The target is a zinc finger CHC2-type domain-containing protein from Eubacteriales.

Target sequence: MKVINAAVIDKIKEFNNIEDVIGENIKLEKKGASYTGLCPFHKEKTPSFHVNSKDGYYKCFGCGEAGDVITFIEKYKNYSFQEAVEYLADRANITLQEASVKKKLKMIS

Starting nanobody, numbered sequentially along the chain: QVQLVESGGGLVQAGDSLRLSCAASGRTSKIQSSAWFRQAPGKEREFVAAISLIFGSTYYADSVRGRFTISKDNAKNTVNLRMNSLKSEDTAIYYCAASYYLRAGGPLEEEQVDYWGQGTQVTVSS

Predicted starting complex, target first:
Amino acid sequence: MKVINAAVIDKIKEFNNIEDVIGENIKLEKKGASYTGLCPFHKEKTPSFHVNSKDGYYKCFGCGEAGDVITFIEKYKNYSFQEAVEYLADRANITLQEASVKKKLKMIS
Amino acid sequence: QVQLVESGGGLVQAGDSLRLSCAASGRTSKIQSSAWFRQAPGKEREFVAAISLIFGSTYYADSVRGRFTISKDNAKNTVNLRMNSLKSEDTAIYYCAASYYLRAGGPLEEEQVDYWGQGTQVTVSS
Repeated sequence: MKVINAAVIDKIKEFNNIEDVIGENIKLEKKGASYTGLCPFHKEKTPSFHVNSKDGYYKCFGCGEAGDVITFIEKYKNYSFQEAVEYLADRANITLQEASVKKKLKMIS
Repeated sequence: QVQLVESGGGLVQAGDSLRLSCAASGRTSKIQSSAWFRQAPGKEREFVAAISLIFGSTYYADSVRGRFTISKDNAKNTVNLRMNSLKSEDTAIYYCAASYYLRAGGPLEEEQVDYWGQGTQVTVSS
């Protein structure tokens, strides 16, 4: 049980550049201030997958799939939210703290 | 640190409409998504509706689609839920939720929620 709060999410997104993470998995070309490529989430021949590195999101104009770097990992690797956060934390050498049993029960309520 | 305060709950008759508001304060600039959840007595809390604050896209649970509308009021820094054609099954405590997690076109899971409001009661009598 890992603590995943706003500070952790912020740090994950700061230390995992979305264009680097996505570019390790699919081919991207830099087009001005953004990156483009073929969408990995639907079949297409014309690039419609866009990565906005400044604001830290991707959007496919073909299928509508969009999100941040965590969402990309969830979808691309078929990970849960917790698994995607843990993957990106490990990639960036971020240590996640364990939640106590009492704190975990409070967070669920 | 973000604080969320719901308002607009109450007792209404089946078929009525009600509008819930969620006011956000504190360090709100990094919030990427907002949602409404609800919890009926004796049941687990369930997702109702979500809005991407970046993309403006919305997503609804099947049980409320077509009856409820989630929206954002940028001038008031609020997220609203307009509930039409209310049913007794809609009786619950309604919670506002905010997240730093960004996703378009899908629900928000409880583990992705970073901040919760205290909740507002909605009671629909037949």

Every structure and binding outcome here comes from computation, and none has been measured.

Problem: What does Y100D do in the nanobody's CDR3 loop?

Solution: By the model, it makes binding less likely. The binder's Tyr100 rests against the target's Ala6 and Ile9, and its backbone hydrogen-bonds to target Lys13. With aspartate, no reliable pose emerges. A short, charged side chain probably suits this nonpolar patch poorly. The starting design remains the template, the best design so far.

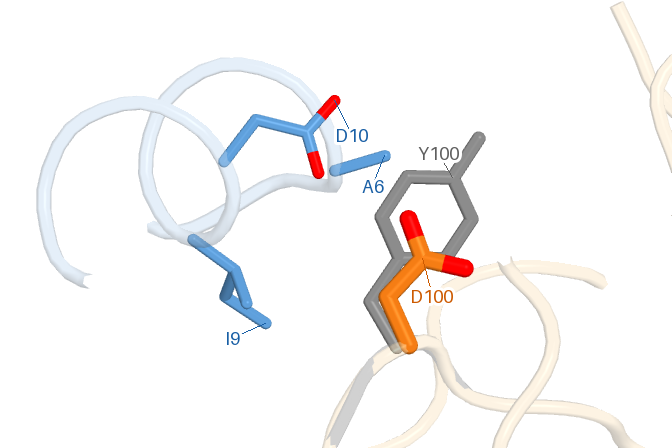
Y100D near target Ala6, Ile9 and Asp10, with the old side chain gray, the new one orange and target residues blue. These views use one predicted model apiece and draw its polar contacts as dashes; the discussion ignores those that don't recur across predictions.

Problem: How does A104L fare, further along CDR3?

Solution: The mutant is less likely to bind, by the model, and is dropped. Binder Ala104 makes a backbone-to-backbone hydrogen bond with target Ala66, but the leucine version cannot be placed with confidence. Backbones this close may leave little room for a larger side chain.

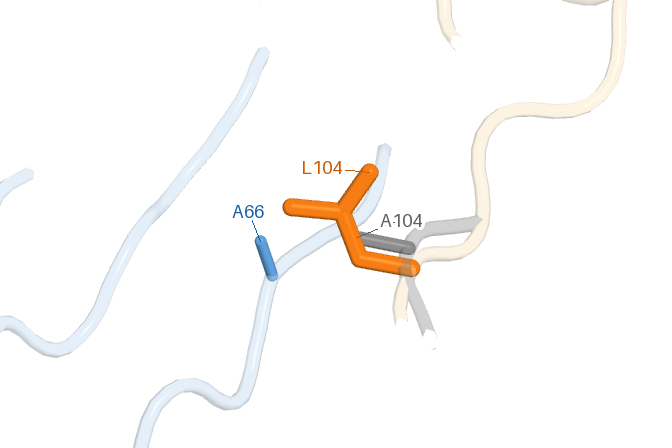
A104L beside target Ala66.

Problem: What happens when Y100F removes the tyrosine's hydroxyl?

Solution: The predicted chance of binding is about the same, so the template stays. Phenylalanine keeps the contacts with target Ala6, Ile9 and Lys13, suggesting that the hydroxyl is dispensable. Binder residues 102 to 104 lose some contacts, including two backbone hydrogen bonds, at no evident net cost.

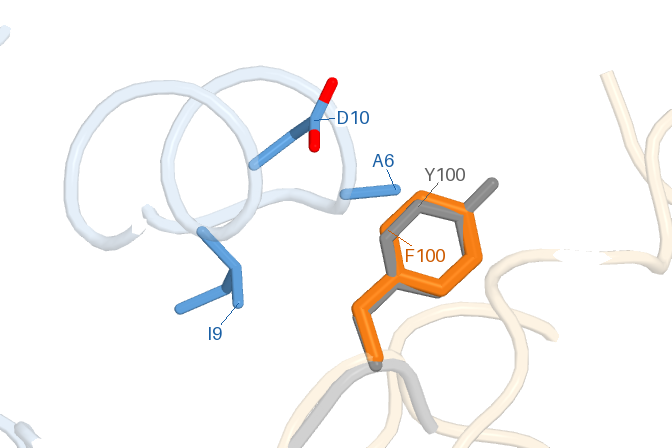
Y100F with target Ala6, Ile9 and Asp10.

Problem: What about Y101I, one position along CDR3?

Solution: The model rates this design more likely to bind, and it becomes the template. Tyrosine lies against the target's Ile70, Thr71, Glu74 and Phe81, hydrogen-bonding to Glu74. Isoleucine gives up that bond and touches Ile9, Ile70 and Phe81, a wholly hydrophobic set that plausibly suits it well. Binder Leu102 also reaches target Tyr57, and binder Arg103 no longer sits near the like-charged target Lys75.

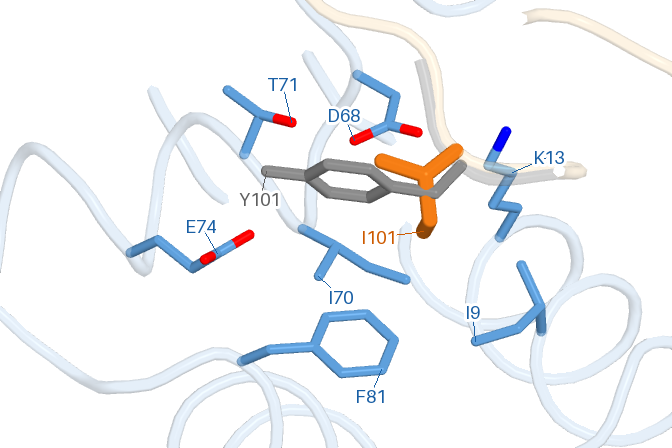
Y101I among target residues including Ile9, Ile70, Glu74 and Phe81.

Problem: How does E111W, late in CDR3, change things?

Solution: Binding becomes far less likely, by the model, and the mutation is discarded. Binder Glu111 leans on target Phe81. Tryptophan might seem a natural partner for that ring, yet no dependable pose is found, perhaps because it is too bulky.

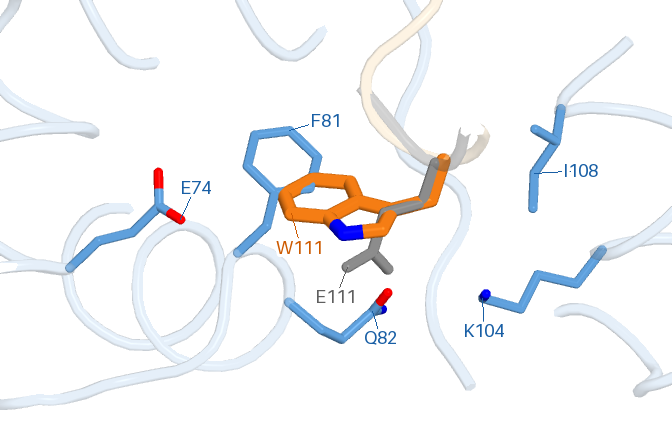
E111W laid onto the earlier design's pose, with target residues including Glu74, Phe81 and Gln82.

Problem: What follows from L102N, in the middle of CDR3?

Solution: This variant is far less likely to bind, according to the model, and is set aside. Binder Leu102 touches target Tyr57, Gly67 and Asp68, while its backbone hydrogen-bonds to Asp68 and Thr71. Asparagine yields no trustworthy pose, leaving no contacts to show why.

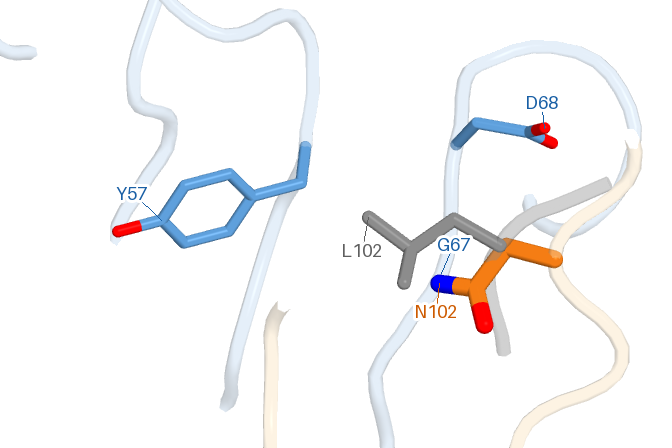
L102N near target Tyr57, Gly67 and Asp68.

Problem: What does D114S do near the end of CDR3?

Solution: By the model, the design is far more likely to bind, and it takes over as the template. Aspartate touches target Ala6 and hydrogen-bonds to its backbone. Serine keeps only the touch, and binder Leu102 loses contact with target Gly67. These losses do not explain the gain, though shedding a charge beside a nonpolar residue may help.

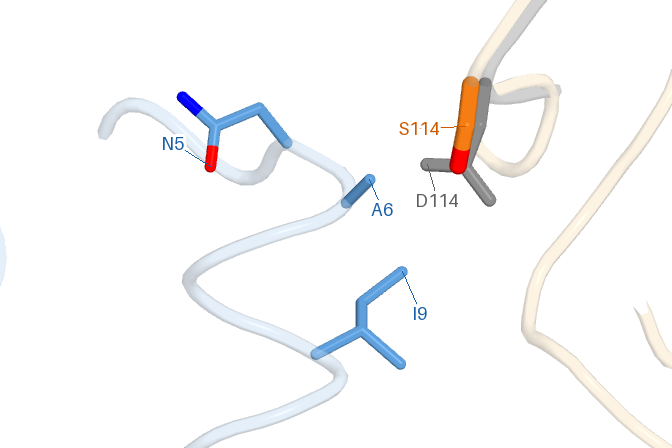
D114S with target Asn5, Ala6 and Ile9.

Problem: How does K30Y play out in CDR1?

Solution: The predicted likelihood of binding falls sharply, so lysine stays. Binder Lys30 forms a salt bridge with target Asp10. Tyrosine has no positive charge to offer and makes no lasting contact with the target, which probably accounts for the drop.

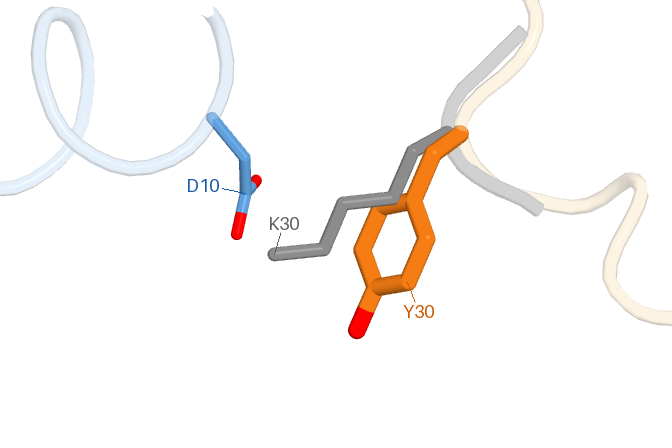
K30Y beside target Asp10.

Problem: What happens with Q32R in CDR1 and Y100L in CDR3 together?

Solution: The pair is more likely to bind, by the model, and both mutations enter the template. Binder residue 32 only grazes target Lys13, before and after. Leu100 keeps the tyrosine's contacts with target Ala6, Ile9, Asp10 and Lys13, while binder Leu102 regains target Gly67. So little changes that the reason is unclear, and neither mutation can be credited alone.

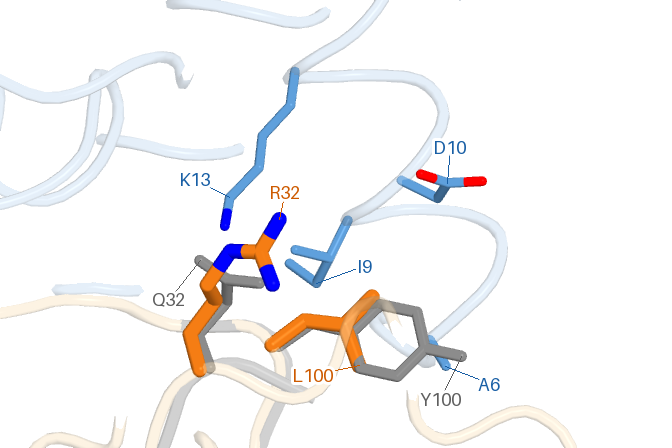
Q32R and Y100L with target Ala6, Ile9, Asp10 and Lys13.

Problem: What does the model make of L102S?

Solution: Binding is predicted to be about as likely as before, and the template keeps leucine. Serine loses target Tyr57 but preserves the backbone hydrogen bonds to Asp68 and Thr71, and binder Phe55 picks up target Gly67. The backbone seems to do much of the work here, so polarity alone is unlikely to explain the asparagine result.

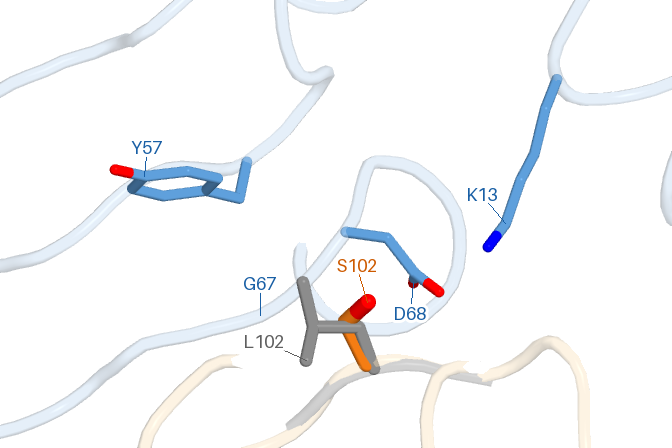
L102S with target Lys13, Tyr57, Gly67 and Asp68.

Problem: How do K30R and R32Y fare as a pair in CDR1?

Solution: Together they leave the design less likely to bind, by the model, and neither is kept. Arg30 retains the positive charge but loses the salt bridge to target Asp10, merely brushing Lys13. Tyr32 hydrogen-bonds to the backbone of target Asp55 and Gly56, while binder Leu100 loses Asp10. Leaving Asp10 may be the cost, but this round cannot separate the mutations.

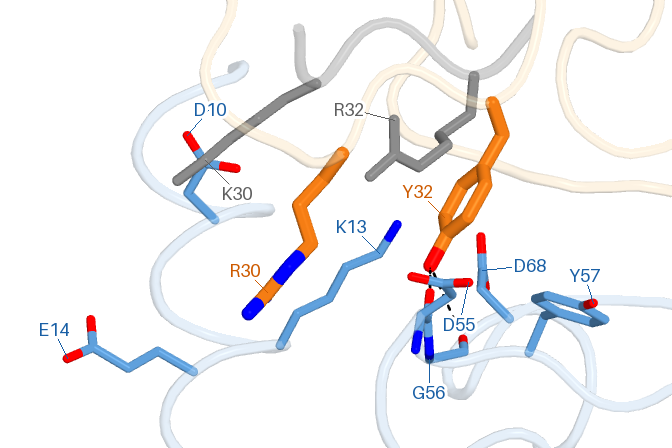
K30R and R32Y with target residues including Asp10, Lys13, Asp55 and Gly56.

Problem: What comes of shortening the side chain with L100V?

Solution: The model finds binding less likely, so leucine remains. Valine still touches target Ala6 and Ile9 but no longer Asp10. Binder Lys30 loses its salt bridge, and binder Ser114 comes off Ala6. Valine may be too short to support the surrounding contacts.

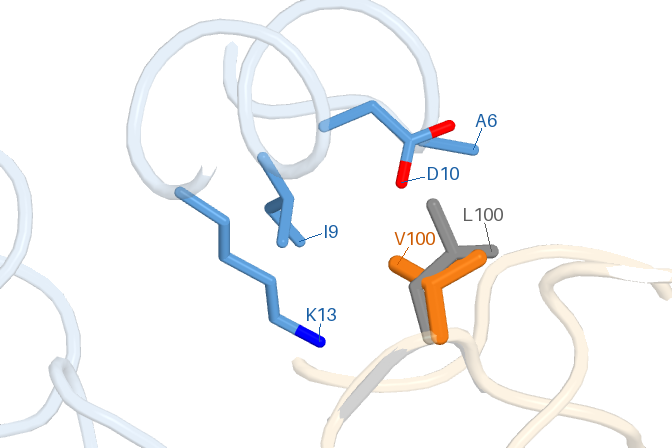
L100V with target Ala6, Ile9, Asp10 and Lys13.

Problem: And what about L100M?

Solution: The predicted chance of binding hardly moves, and the template is unchanged. Methionine reproduces leucine's contacts with target Ala6, Ile9, Asp10 and Lys13. The site appears to accept several uncharged side chains with enough reach.

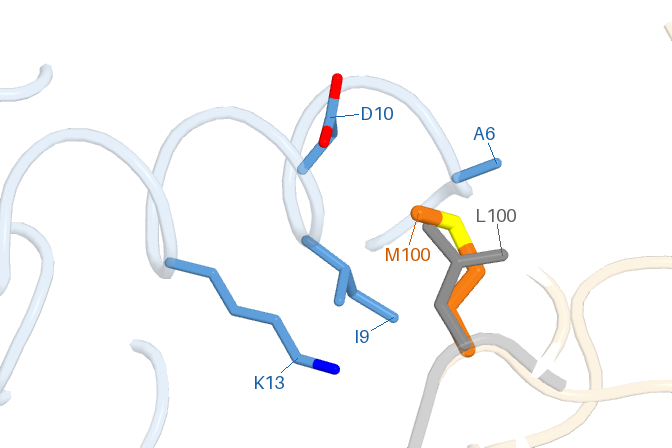
L100M with target Ala6, Ile9, Asp10 and Lys13.

Problem: What happens when L100R is combined with I101Y?

Solution: By the model, this design is far less likely to bind, and both mutations are dropped. Arg100 forms a salt bridge with target Asp10, but binder Lys30 loses its own. Tyr101 recovers its hydrogen bond to target Glu74, but binder Arg103 loses a salt bridge there. Neither mutated residue touches target Ile9 any longer. The new polar contacts seem only to displace existing ones while sacrificing hydrophobic packing, though each mutation's share is unknown.

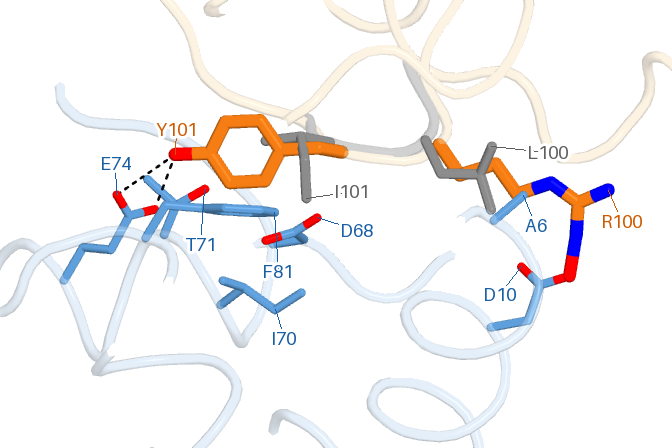
L100R and I101Y with target residues including Ala6, Asp10, Glu74 and Phe81.

Problem: How does the isomer swap I101L turn out?

Solution: It is less likely to bind, by the model, so isoleucine stays. Both side chains touch target Ile9 and Phe81, so the contacts do not explain the difference. Isoleucine's branch near the backbone may simply fit better.

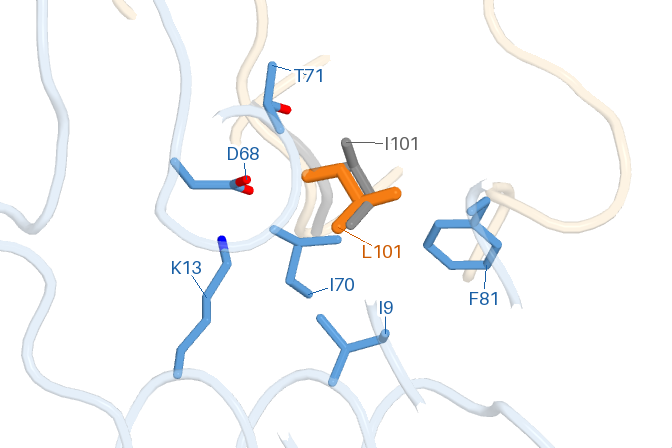
I101L among target residues including Ile9, Ile70 and Phe81.

Problem: What is the effect of S114R?

Solution: The model makes binding far less likely, and serine is retained. Arginine still touches target Ala6, but binder Leu100 and Tyr115 both lose it, and binder Ala104 loses its backbone bond to target Ala66. A long, charged side chain may crowd its neighbors off the target.

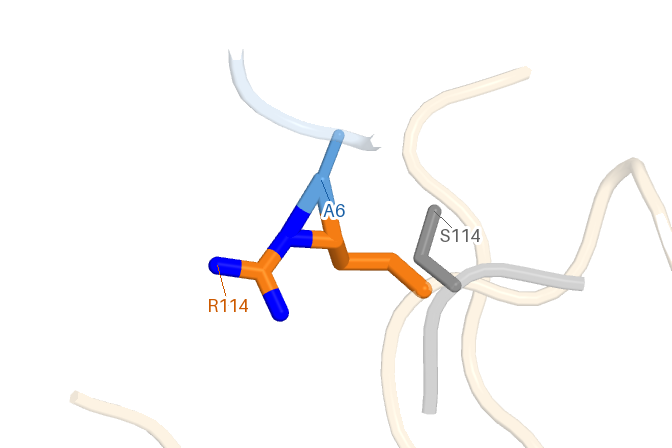
S114R beside target Ala6.

Problem: What does R32Y do on its own?

Solution: The variant is less likely to bind, by the model, and is not carried forward. Where arginine skims target Lys13, tyrosine bonds to the backbone of Asp55 and Gly56 and touches Asp68. Binder Ala104 gains target Glu65, but binder Lys30 and Leu100 both lose target Asp10. Tyr32 is thus enough to break the modelled salt bridge, and the new contacts apparently do not compensate.

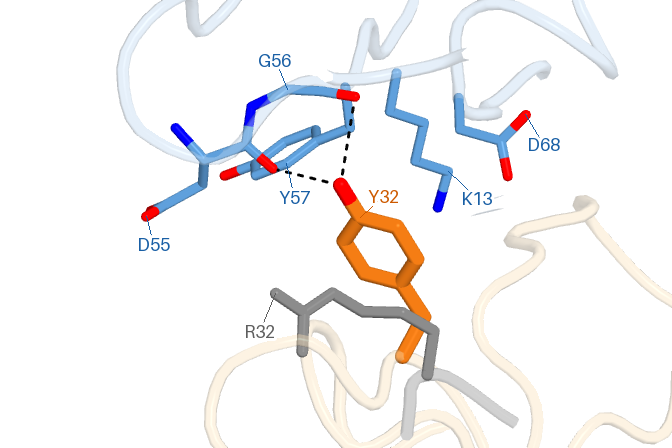
R32Y with target Lys13, Asp55, Gly56, Tyr57 and Asp68.

Problem: How does L102F compare with the template?

Solution: Its predicted chance of binding is lower, so Leu102 stays. Phenylalanine keeps all of leucine's contacts and adds target Ala66. Nothing in those contacts explains the decline, although a rigid ring may fit awkwardly beside the backbone hydrogen bonds.

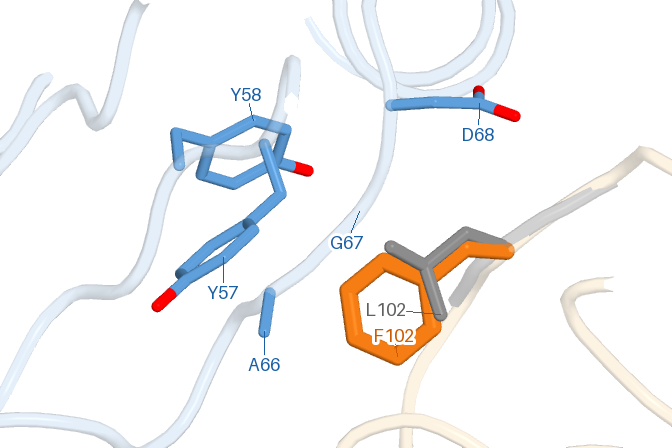
L102F with target residues including Tyr57, Ala66, Gly67 and Asp68.

Problem: What does Q112Y do, late in CDR3?

Solution: By the model, binding is about equally likely, and the template stands. Tyrosine keeps glutamine's contact with target Phe81 and adds packing and a hydrogen bond with Glu74. However, binder Arg103 now sits near the positively charged target Lys75, and binder Leu100 loses target Asp10. The gains and losses may cancel.

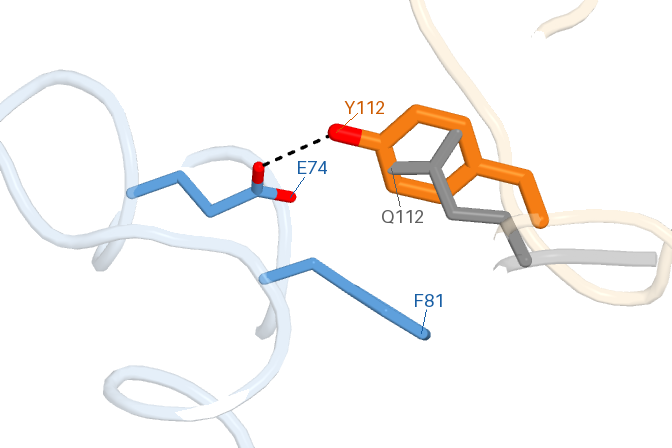
Q112Y with target Glu74 and Phe81.

The best design overall carries Q32R, Y100L, Y101I and D114S. By the model, it is far more likely to bind than the starting nanobody, and its interface is predicted with confidence.

Final sequence: QVQLVESGGGLVQAGDSLRLSCAASGRTSKIRSSAWFRQAPGKEREFVAAISLIFGSTYYADSVRGRFTISKDNAKNTVNLRMNSLKSEDTAIYYCAASLILRAGGPLEEEQVSYWGQGTQVTVSS

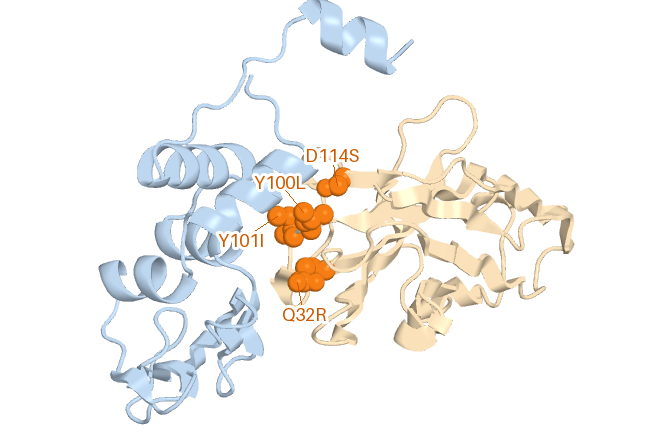
The final complex, with the target pale blue, the binder pale orange and the side chains that differ from the start as orange spheres.

Against this target, the predictions favor a CDR3 that covers Ala6, Ile9 and Phe81 with well-fitted hydrophobic side chains. That means leucine or methionine at binder position 100 and isoleucine at 101, with a small, neutral serine at 114. They also favor keeping the backbone hydrogen bonds from binder positions 102 and 104 to target Asp68, Thr71 and Ala66, with leucine or serine at 102 and alanine at 104.

Around this core, the favored design pairs binder Lys30 with target Asp10 and binder Arg103 with target Glu74. Binder Ile54 and Phe55 in CDR2 rest on target Tyr57, though neither they nor Arg103 are mutated in any round.

The predictions disfavor charge at binder positions 100 and 114, extra bulk at 104 and 111, asparagine or phenylalanine at 102, and tyrosine at 30 or 32. New contacts tend not to help when they cost the Lys30 salt bridge.